The target was Toxin, from Methylovulum psychrotolerans; the sequence may be one domain of it: MGRYLFSNQAAADLADLYCYGYAHHGEQQADAYAESLRQTCHLLADYPLMNRERHEFMPPVHIHHHQQHLIVYRVEFDHIVIVRFLHNRMDIQRHLEDQYDS
The starting binder was a nanobody, with residues numbered straight along the chain: EVQLLESGGGLVQPGGSLRLSCAASGRGLVELGNGWFRQAPGKGREFVATIMVRLGKTYYGDSVKGRFTISRDNSKNTAYLQMNSLRAEDTAVYYCAALVISPDQLLPRHFYFYWGQGTQVTVSS

Predicted structure:
Amino acid sequence: MGRYLFSNQAAADLADLYCYGYAHHGEQQADAYAESLRQTCHLLADYPLMNRERHEFMPPVHIHHHQQHLIVYRVEFDHIVIVRFLHNRMDIQRHLEDQYDS
Amino acid sequence: EVQLLESGGGLVQPGGSLRLSCAASGRGLVELGNGWFRQAPGKGREFVATIMVRLGKTYYGDSVKGRFTISRDNSKNTAYLQMNSLRAEDTAVYYCAALVISPDQLLPRHFYFYWGQGTQVTVSS
């Protein structure tokens, strides 16, 4: 099975989306969405090249669309790193620049 | 591990105010945020408020928005819930929670809430 890790900002993104979901949709829905994200992160770790590398962003990243969020990741030697969880239609490049500041 | 201690509950008249405190101690986990939840007799657990440690972002349940304020003093590892304009329907046991991720594993499929013992808030007319 492939392995994945979270960047610090991705962990914070995930906590934020979980708490948002809990507040607006309740525990059952927030748990279900978090589980669906977990399953998708496993899938991306098993098949890291299923999404093409996007060279229009700096640095280049892979992006997977999952319901209301984008999963932004990099491929490393023997694992992937989840860099961000961004809400759809966010300015991806602007938020990638924030990643380098932290 | 994180240990949570709630305080500040009590009996108050409608329209009154209370401030709950939740002091966190212990190490070994990365704390991402704090939350307050409540449970009235015969009801399920209801979300009240959360605050994120990194950016101080807050979320409130619809039933308390505008009346309750969550805050955090990072130097004291303490979260607060300021409860204003209290109503009879706010009567419940209030639980503080910490949202954490284990630093050794970063278990991305598991967010953990560690819970306090609860503090009773009673609003009586």
Nothing here was measured in a lab: the structures were computed, and each effect was called from a structure prediction model's own score for the interface.

Trial 1 paired two mutations, M52L in CDR2 and P108N in CDR3. M52 sat against the target's helical residues A15, D16 and C19, while P108 leaned on Y4 in a target strand. The way I see it, M52L with P108N is a predicted gain for binding, and both became part of the incumbent. L52 kept all three of its neighbors. N108 formed a backbone-to-backbone H-bond with Y4 and also reached H42. Proline has no backbone NH, so replacing it may have made that pairing easier, though the two mutations were never separated.

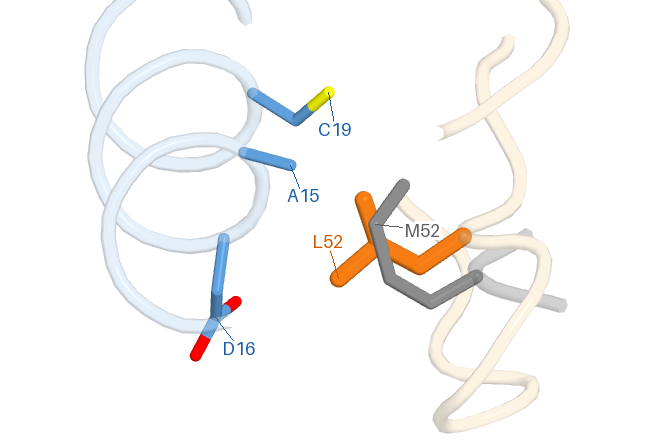
M52L near target residues A15, D16 and C19, with the old side chain in gray, the new one in orange and the target in blue. Here and below, any dashes link polar atoms that lie close in one sampled model; a bond that most other predictions lack is treated as absent in the text.

Trial 2 combined Y59F in CDR2 with L99G in CDR3. Y59 made an H-bond to the target's D16 and lay against C19, Y20 and A23; L99 touched A15 and Y18. Y59F and L99G vs. the incumbent: far weaker, by prediction. The incumbent stood. The model placed the variant too uncertainly for its contacts to be read. Phenylalanine lacks the hydroxyl that tyrosine can use with D16, and glycine has no side chain to fill L99's place, so either change could have hurt.

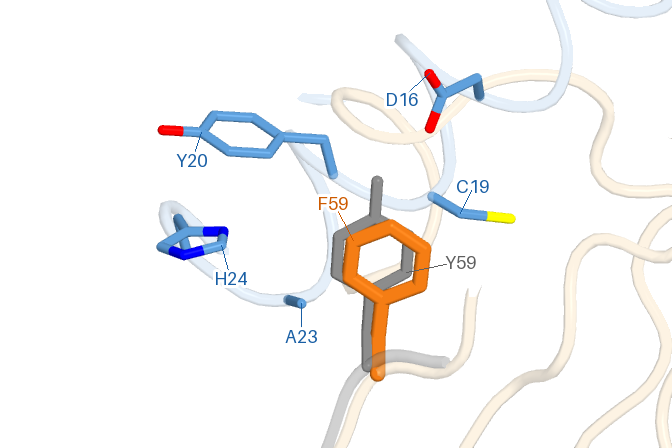
Y59F, laid onto the earlier design's pose, near target residues D16, C19, Y20, A23 and H24.

Trial 3 put Y59I together with N108Y. Y59 had the same contacts as before, and N108 held its backbone pairing with Y4 while touching Y4 and H42. According to the prediction, Y59I plus N108Y makes the binder far worse at holding the target, so neither was kept. Again there was no trustworthy placement to inspect. Isoleucine is greasy but cannot make a side-chain H-bond to D16, which probably counted against it; the share due to N108Y was unclear.

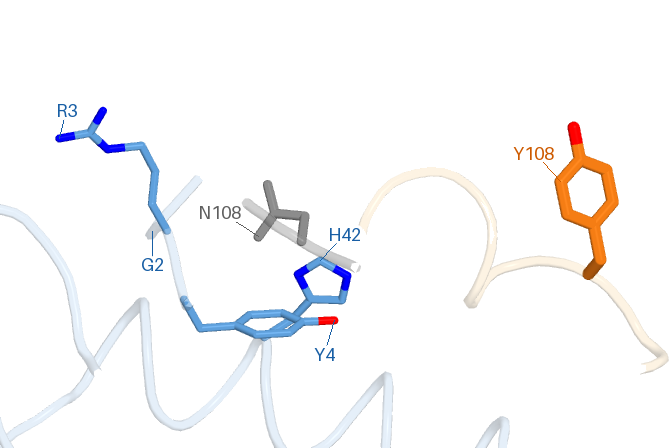
N108Y, laid onto the earlier design's pose, near target residues G2, R3, Y4 and H42.

Trial 4 tested L32I in CDR1 and R54Y in CDR2. L32 sat on the target's A15, and R54 only grazed N8, Q9 and A12. So here's the deal with the L32I and R54Y variant: it is predicted to bind the target worse. The incumbent was unchanged. The pose was too uncertain to show what either new side chain did, so the contacts offered no explanation.

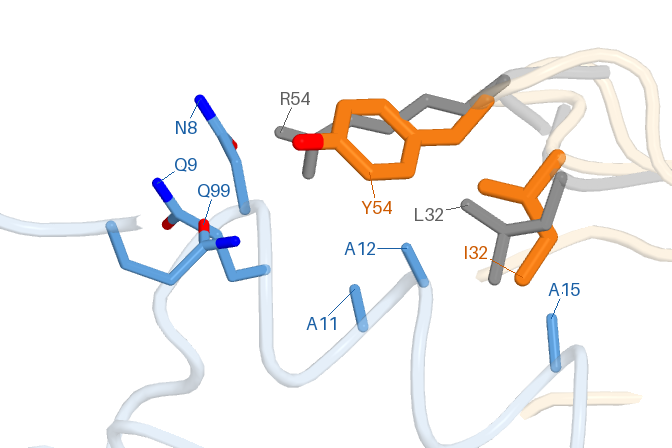
L32I and R54Y near target residues including N8, Q9, A12 and A15.

Trial 5 joined G33A in CDR1 to K57R in CDR2. G33 had no steady contact with the target, while K57 lay against D16 and formed a salt bridge with it. The variant with G33A and K57R is thought to leave this binder better able to bind the target, and both mutations were carried forward. R57 kept the contact and the salt bridge, as expected when one positive side chain replaces another. A33 just brushed C19, and F113 lost its contact with Y22. Nothing in those changes clearly accounted for the gain.

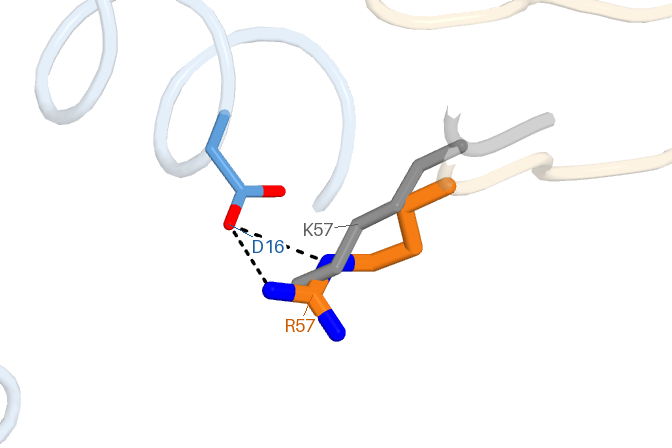
K57R near target residue D16.

Trial 6 changed two CDR3 residues, R109S and F111L. R109 had no steady contact in the incumbent, though in the starting design it lay near the target's R38, which is also positive. F111 sat among L14, Y18 and A34. With R109S and F111L, binding is predicted to improve, and the incumbent took on both. S109 made a backbone H-bond to Y4 and touched F6; L111 kept L14 and Y18 but gave up A34. Removing a positive charge from R38's neighborhood may have helped, but the pair left credit undivided.

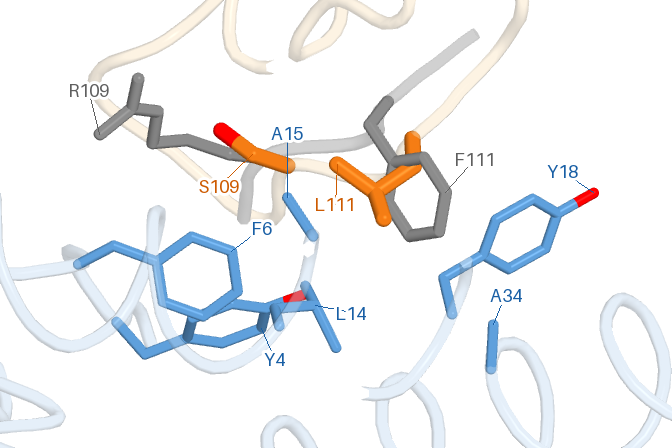
R109S and F111L near target residues including Y4, F6, L14, Y18 and A34.

Trial 7 brought in Y59V and N108I. Y59 still bonded to D16 and lay against C19, Y20, A23 and H24; N108 still paired with Y4 and touched H42. The way I see it, Y59V with N108I is a large predicted loss for binding. Both were dropped. V59 merely skimmed A23 and H24, and I108 moved onto F6. The smaller, nonpolar valine could not replace tyrosine's reach or its H-bond, a likely part of the problem. S109 also lost its backbone H-bond to Y4.

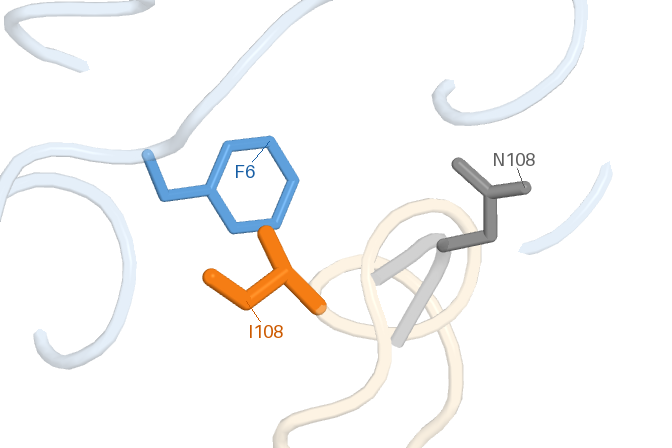
N108I near target residue F6, with the old binder laid onto the new pose.

Trial 8 shortened two polar side chains, R54S in CDR2 and Q105S in CDR3. R54 made an H-bond to the target's Q9, and Q105 had no steady contact. R54S and Q105S vs. the incumbent: about equivalent, by prediction, so the incumbent stayed. S54 barely met A12, and H110 lost its contact with R38. The arginine's bond to Q9 was probably worth little overall.

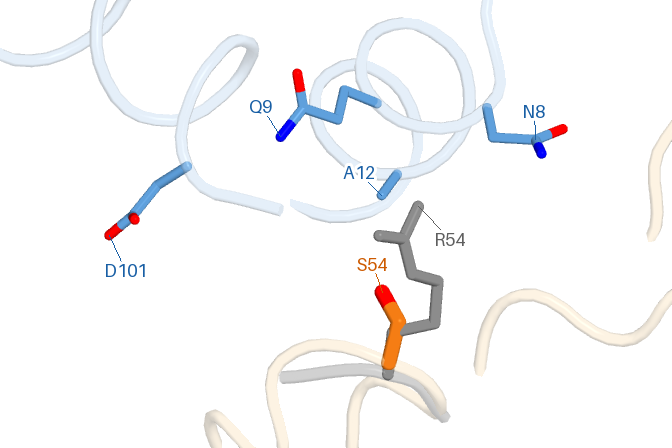
R54S near target residues N8, Q9, A12 and D101.

Trial 9 made L52N in CDR2 and I101L in CDR3. L52 rested on A15, D16 and C19, and I101 on F6 and A11. According to the prediction, L52N plus I101L makes the binder better at holding the target, and both entered the incumbent. N52 traded its old contacts for a side-chain H-bond to the backbone of A12. L101 kept F6 but not A11. Nearby, R54 settled against N8 and A12, and L55 against A12. Asparagine's polar side chain suits an exposed backbone group, a plausible but unisolated reason.

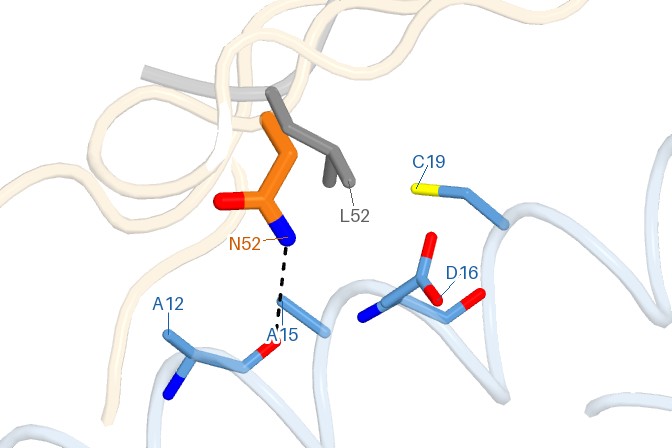
L52N near target residues A12, A15, D16 and C19.

Trial 10 tried S109I and F113Y, both in CDR3. S109 held Y4 through a backbone H-bond, and F113 lay on Y18. So here's the deal with the S109I and F113Y variant: it is expected to bind the target worse, and the incumbent held its place. I109 covered Y4 and F6 but lost the backbone bond. Y113 kept Y18. L107 let go of L5 and H79, and N108 lost its backbone pairing with Y4. The bulkier isoleucine may have disturbed this stretch of the loop.

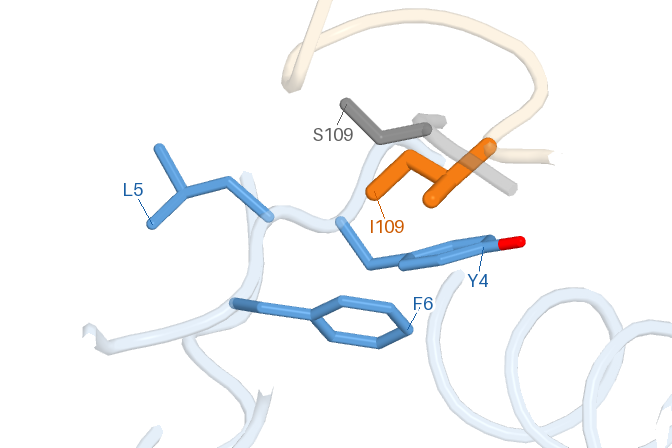
S109I near target residues Y4, L5 and F6.

Trial 11 swapped N108H and L111F in CDR3. N108's side chain bonded to the backbone of G2 and Y4, its own backbone paired with Y4, and it touched H42. L111 sat against L14 and Y18. The variant with N108H and L111F is thought to leave this binder less able to bind the target; neither was adopted. H108 stayed on Y4 and H42 and made an H-bond to H42, but lost the bonds to G2 and Y4. F111 kept only L14. One new bond probably did not repay those lost.

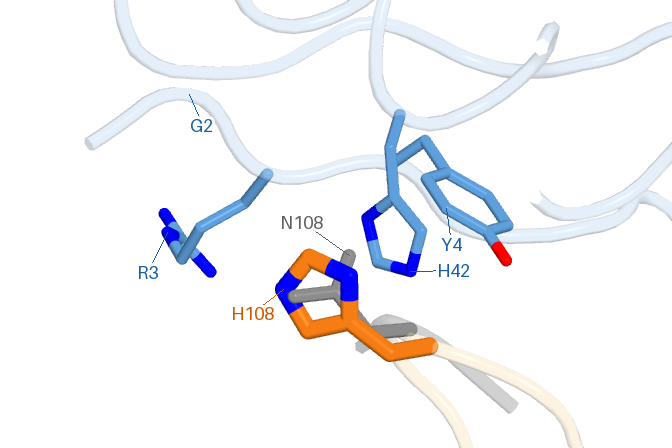
N108H near target residues G2, R3, Y4 and H42.

Trial 12 combined Y59M with L111I. Y59 had its H-bond to D16 and its contacts with C19, Y20, A23 and H24, and L111 had L14 and Y18. With Y59M and L111I, binding is predicted to weaken greatly, so the incumbent remained. M59 still covered C19 and Y20 but lost the rest, including the bond to D16. I111 kept L14 alone. Methionine could supply grease but not tyrosine's hydroxyl, which may explain part of the drop.

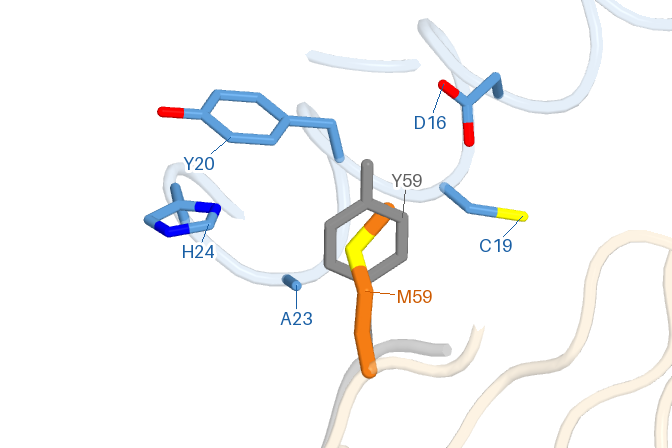
Y59M near target residues D16, C19, Y20, A23 and H24.

Trial 13 paired N52L with L107G. N52 bonded to the backbone of A12, and L107 in CDR3 lay across R3, L5 and H79. The way I see it, N52L with L107G is a predicted loss for binding, and neither was kept. L52 returned to A15, D16 and C19, while G107 only brushed Y4 and L5. R54, L55 and N108 each lost a contact as well. Glycine's missing side chain probably contributed, but the pair cannot prove it.

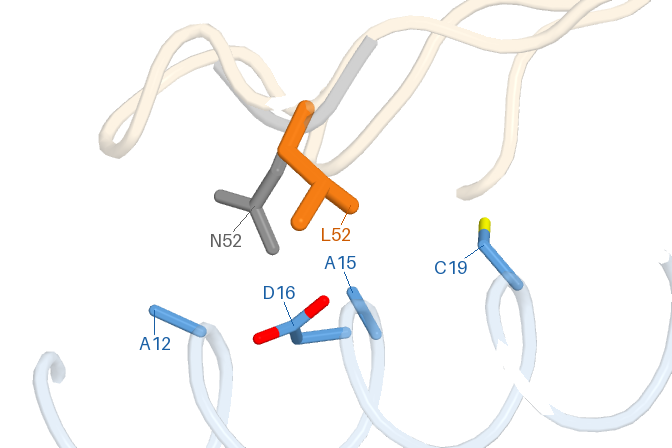
N52L near target residues A12, A15, D16 and C19.

Trial 14 changed two CDR2 arginines, R54S and R57T. R54 lay on N8 and A12; R57 touched D16 and formed a salt bridge with it. R54S and R57T vs. the incumbent: roughly equivalent, as modelled. The incumbent stayed. S54 grazed A12, and T57 still touched D16 without the salt bridge, while Y59 gained a contact with D16. That gain may have offset some of the lost charge pairing.

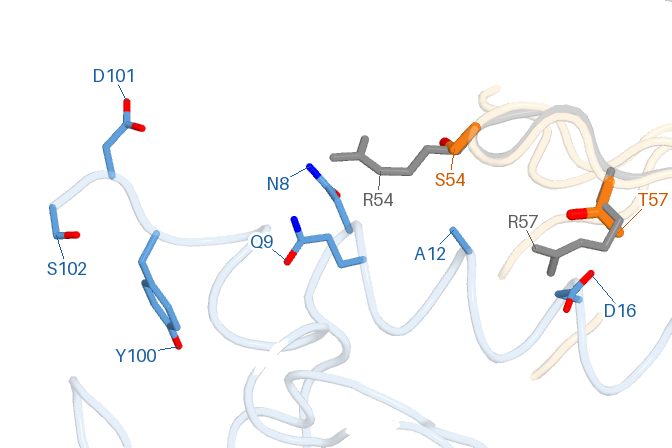
R54S and R57T near target residues including N8, A12 and D16.

Trial 15 put L32F in CDR1 beside N108Y in CDR3. L32 touched A11 and A15, and N108 held G2, Y4 and H42 as described. According to the prediction, L32F plus N108Y makes the binder far worse at holding the target. Both were discarded. F32 kept A11 only, and Y108 had no steady contact at all. S109's backbone H-bond to Y4 disappeared, as did two of L107's contacts. Tyrosine's larger ring may have fitted poorly where asparagine had sat.

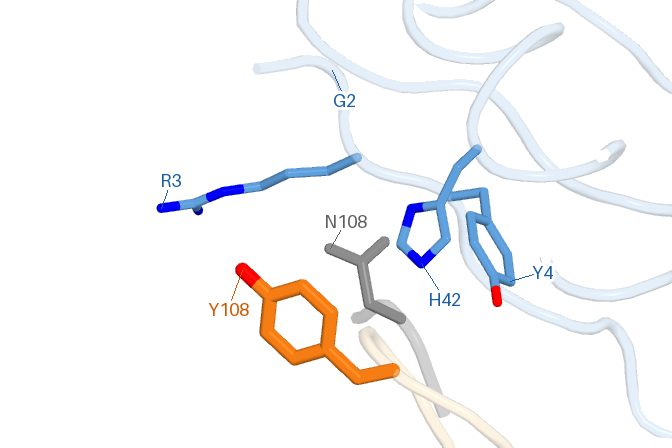
N108Y near target residues G2, R3, Y4 and H42.

Trial 16 made two CDR2 positions nonpolar, N52I and R54L. N52 had its bond to A12's backbone, and R54 its contacts with N8 and A12. So here's the deal with the N52I and R54L variant: it is predicted to bind the target about the same, leaving the incumbent in place. I52 gained A15, D16 and C19, while L54 kept A12. Nonpolar contact probably made up for the lost H-bond.

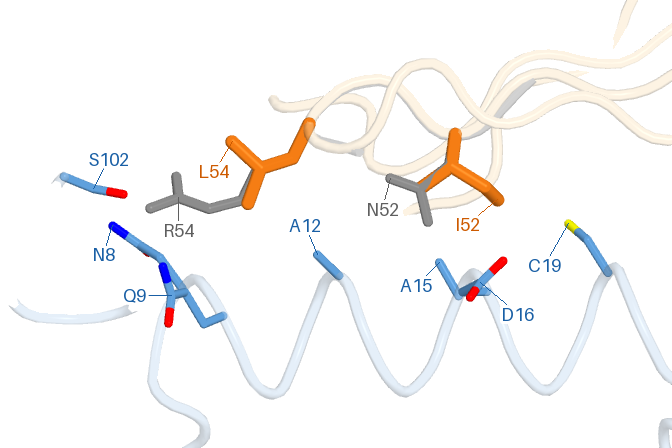
N52I and R54L near target residues including N8, A12, A15, D16 and C19.

Trial 17 tested R54S with L101V. R54 lay against N8 and A12, and L101 against F6. The variant with R54S and L101V is thought to leave this binder far less able to bind the target, and the incumbent did not change. S54 skimmed A12, but V101 lost F6 entirely, and L111 lost Y18. Since R54S had also appeared in two pairs that held even, the shorter valine was the likelier culprit, though not a proven one.

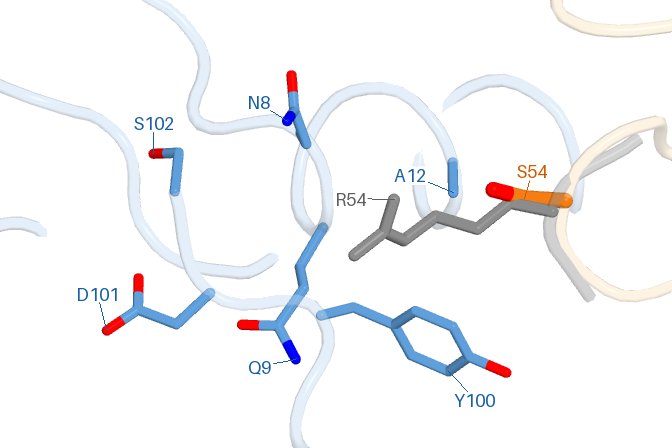
R54S near target residues including N8, Q9 and A12.

Trial 18 joined R54W to N108M. R54 touched N8 and A12, and N108 had its bonds to G2 and Y4 and its contact with H42. With R54W and N108M, binding is predicted to weaken; neither was carried on. W54 kept both of its neighbors, but M108 shifted onto R38 and lost every former contact. Methionine cannot replace asparagine's polar bonding, a likely cost here.

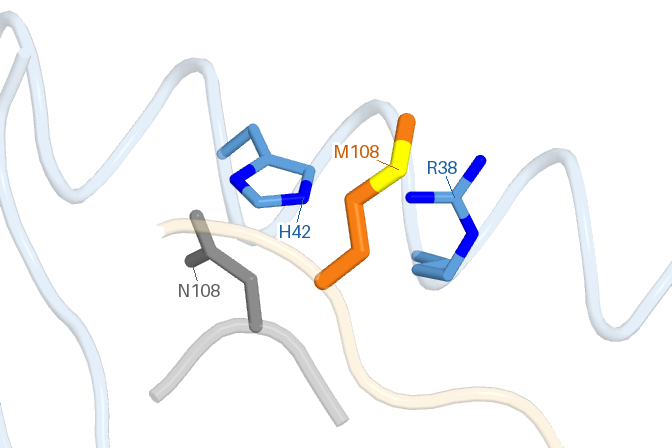
N108M near target residues R38 and H42, with the old binder laid onto the new pose.

Trial 19 changed R54Q and L111M. R54 lay on N8 and A12, and L111 on L14 and Y18. The way I see it, R54Q with L111M is a predicted loss for binding, so the incumbent stood. Q54 kept A12 only, and M111 kept both of its neighbors. L32 lost A11 and L107 lost H79, but these modest changes did not clearly explain the result.

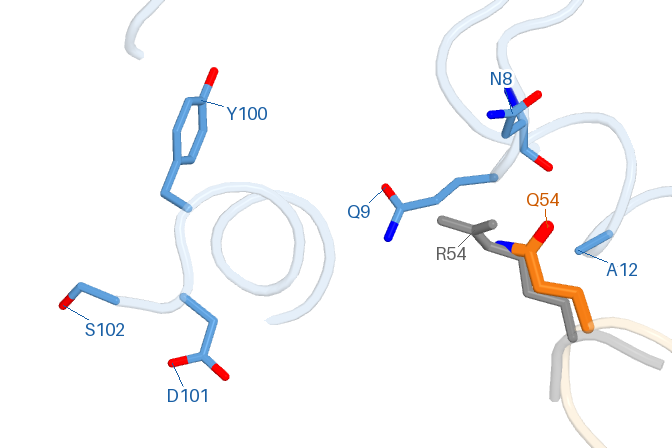
R54Q near target residues including N8, Q9 and A12.

The overall best was therefore the incumbent from trial 9, predicted to be far better than the start. It carried G33A, M52N, K57R, I101L, P108N, R109S and F111L: EVQLLESGGGLVQPGGSLRLSCAASGRGLVELANGWFRQAPGKGREFVATINVRLGRTYYGDSVKGRFTISRDNSKNTAYLQMNSLRAEDTAVYYCAALVLSPDQLLNSHLYFYWGQGTQVTVSS

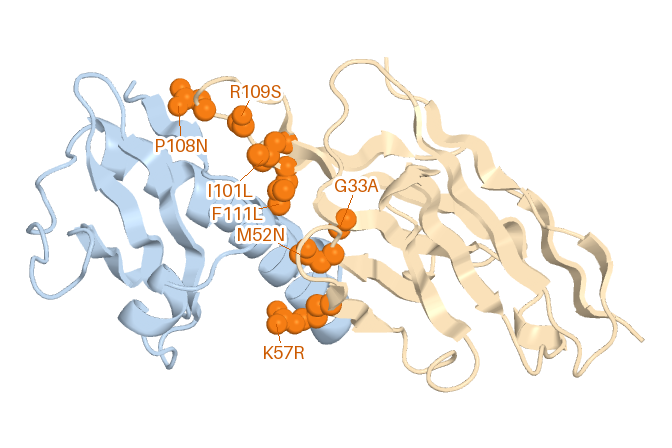
The whole final complex, with the target in pale blue, the binder in pale orange and the side chains that differ from the start as orange spheres.

Taken together, the predictions favored a binder that joined polar bonds at a few points to snug nonpolar contacts elsewhere. Position 59 called most clearly for tyrosine, which met D16 with an H-bond and also covered C19, Y20, A23 and H24. Phenylalanine, isoleucine, valine and methionine all appeared in far weaker pairs, though never alone. Position 108 favored asparagine, which bonded to G2 and Y4; tyrosine, isoleucine, histidine and methionine all came in weaker pairs. At 109, a small serine with its backbone bonded to Y4 looked preferable to isoleucine, and a positive charge near R38 seemed best avoided.

Leucine was the safest choice at 32, 99, 101, 107 and 111, where it met A11 and A15, F6, the R3, L5 and H79 patch, or L14 and Y18. Changes away from it came in weaker pairs, so the size of each effect remained uncertain. Position 52 was more forgiving: asparagine could bond to A12's backbone, while isoleucine held even by touching A15, D16 and C19. Position 54 tolerated serine or leucine in even pairs, so its contacts looked less essential. A positive side chain at 57 suited D16, yet threonine also appeared in an even pair, so the salt bridge seemed helpful rather than required. The framework contacts, F37 and F47 on Y22 and R45 with E27, were never varied, so their worth remained untested.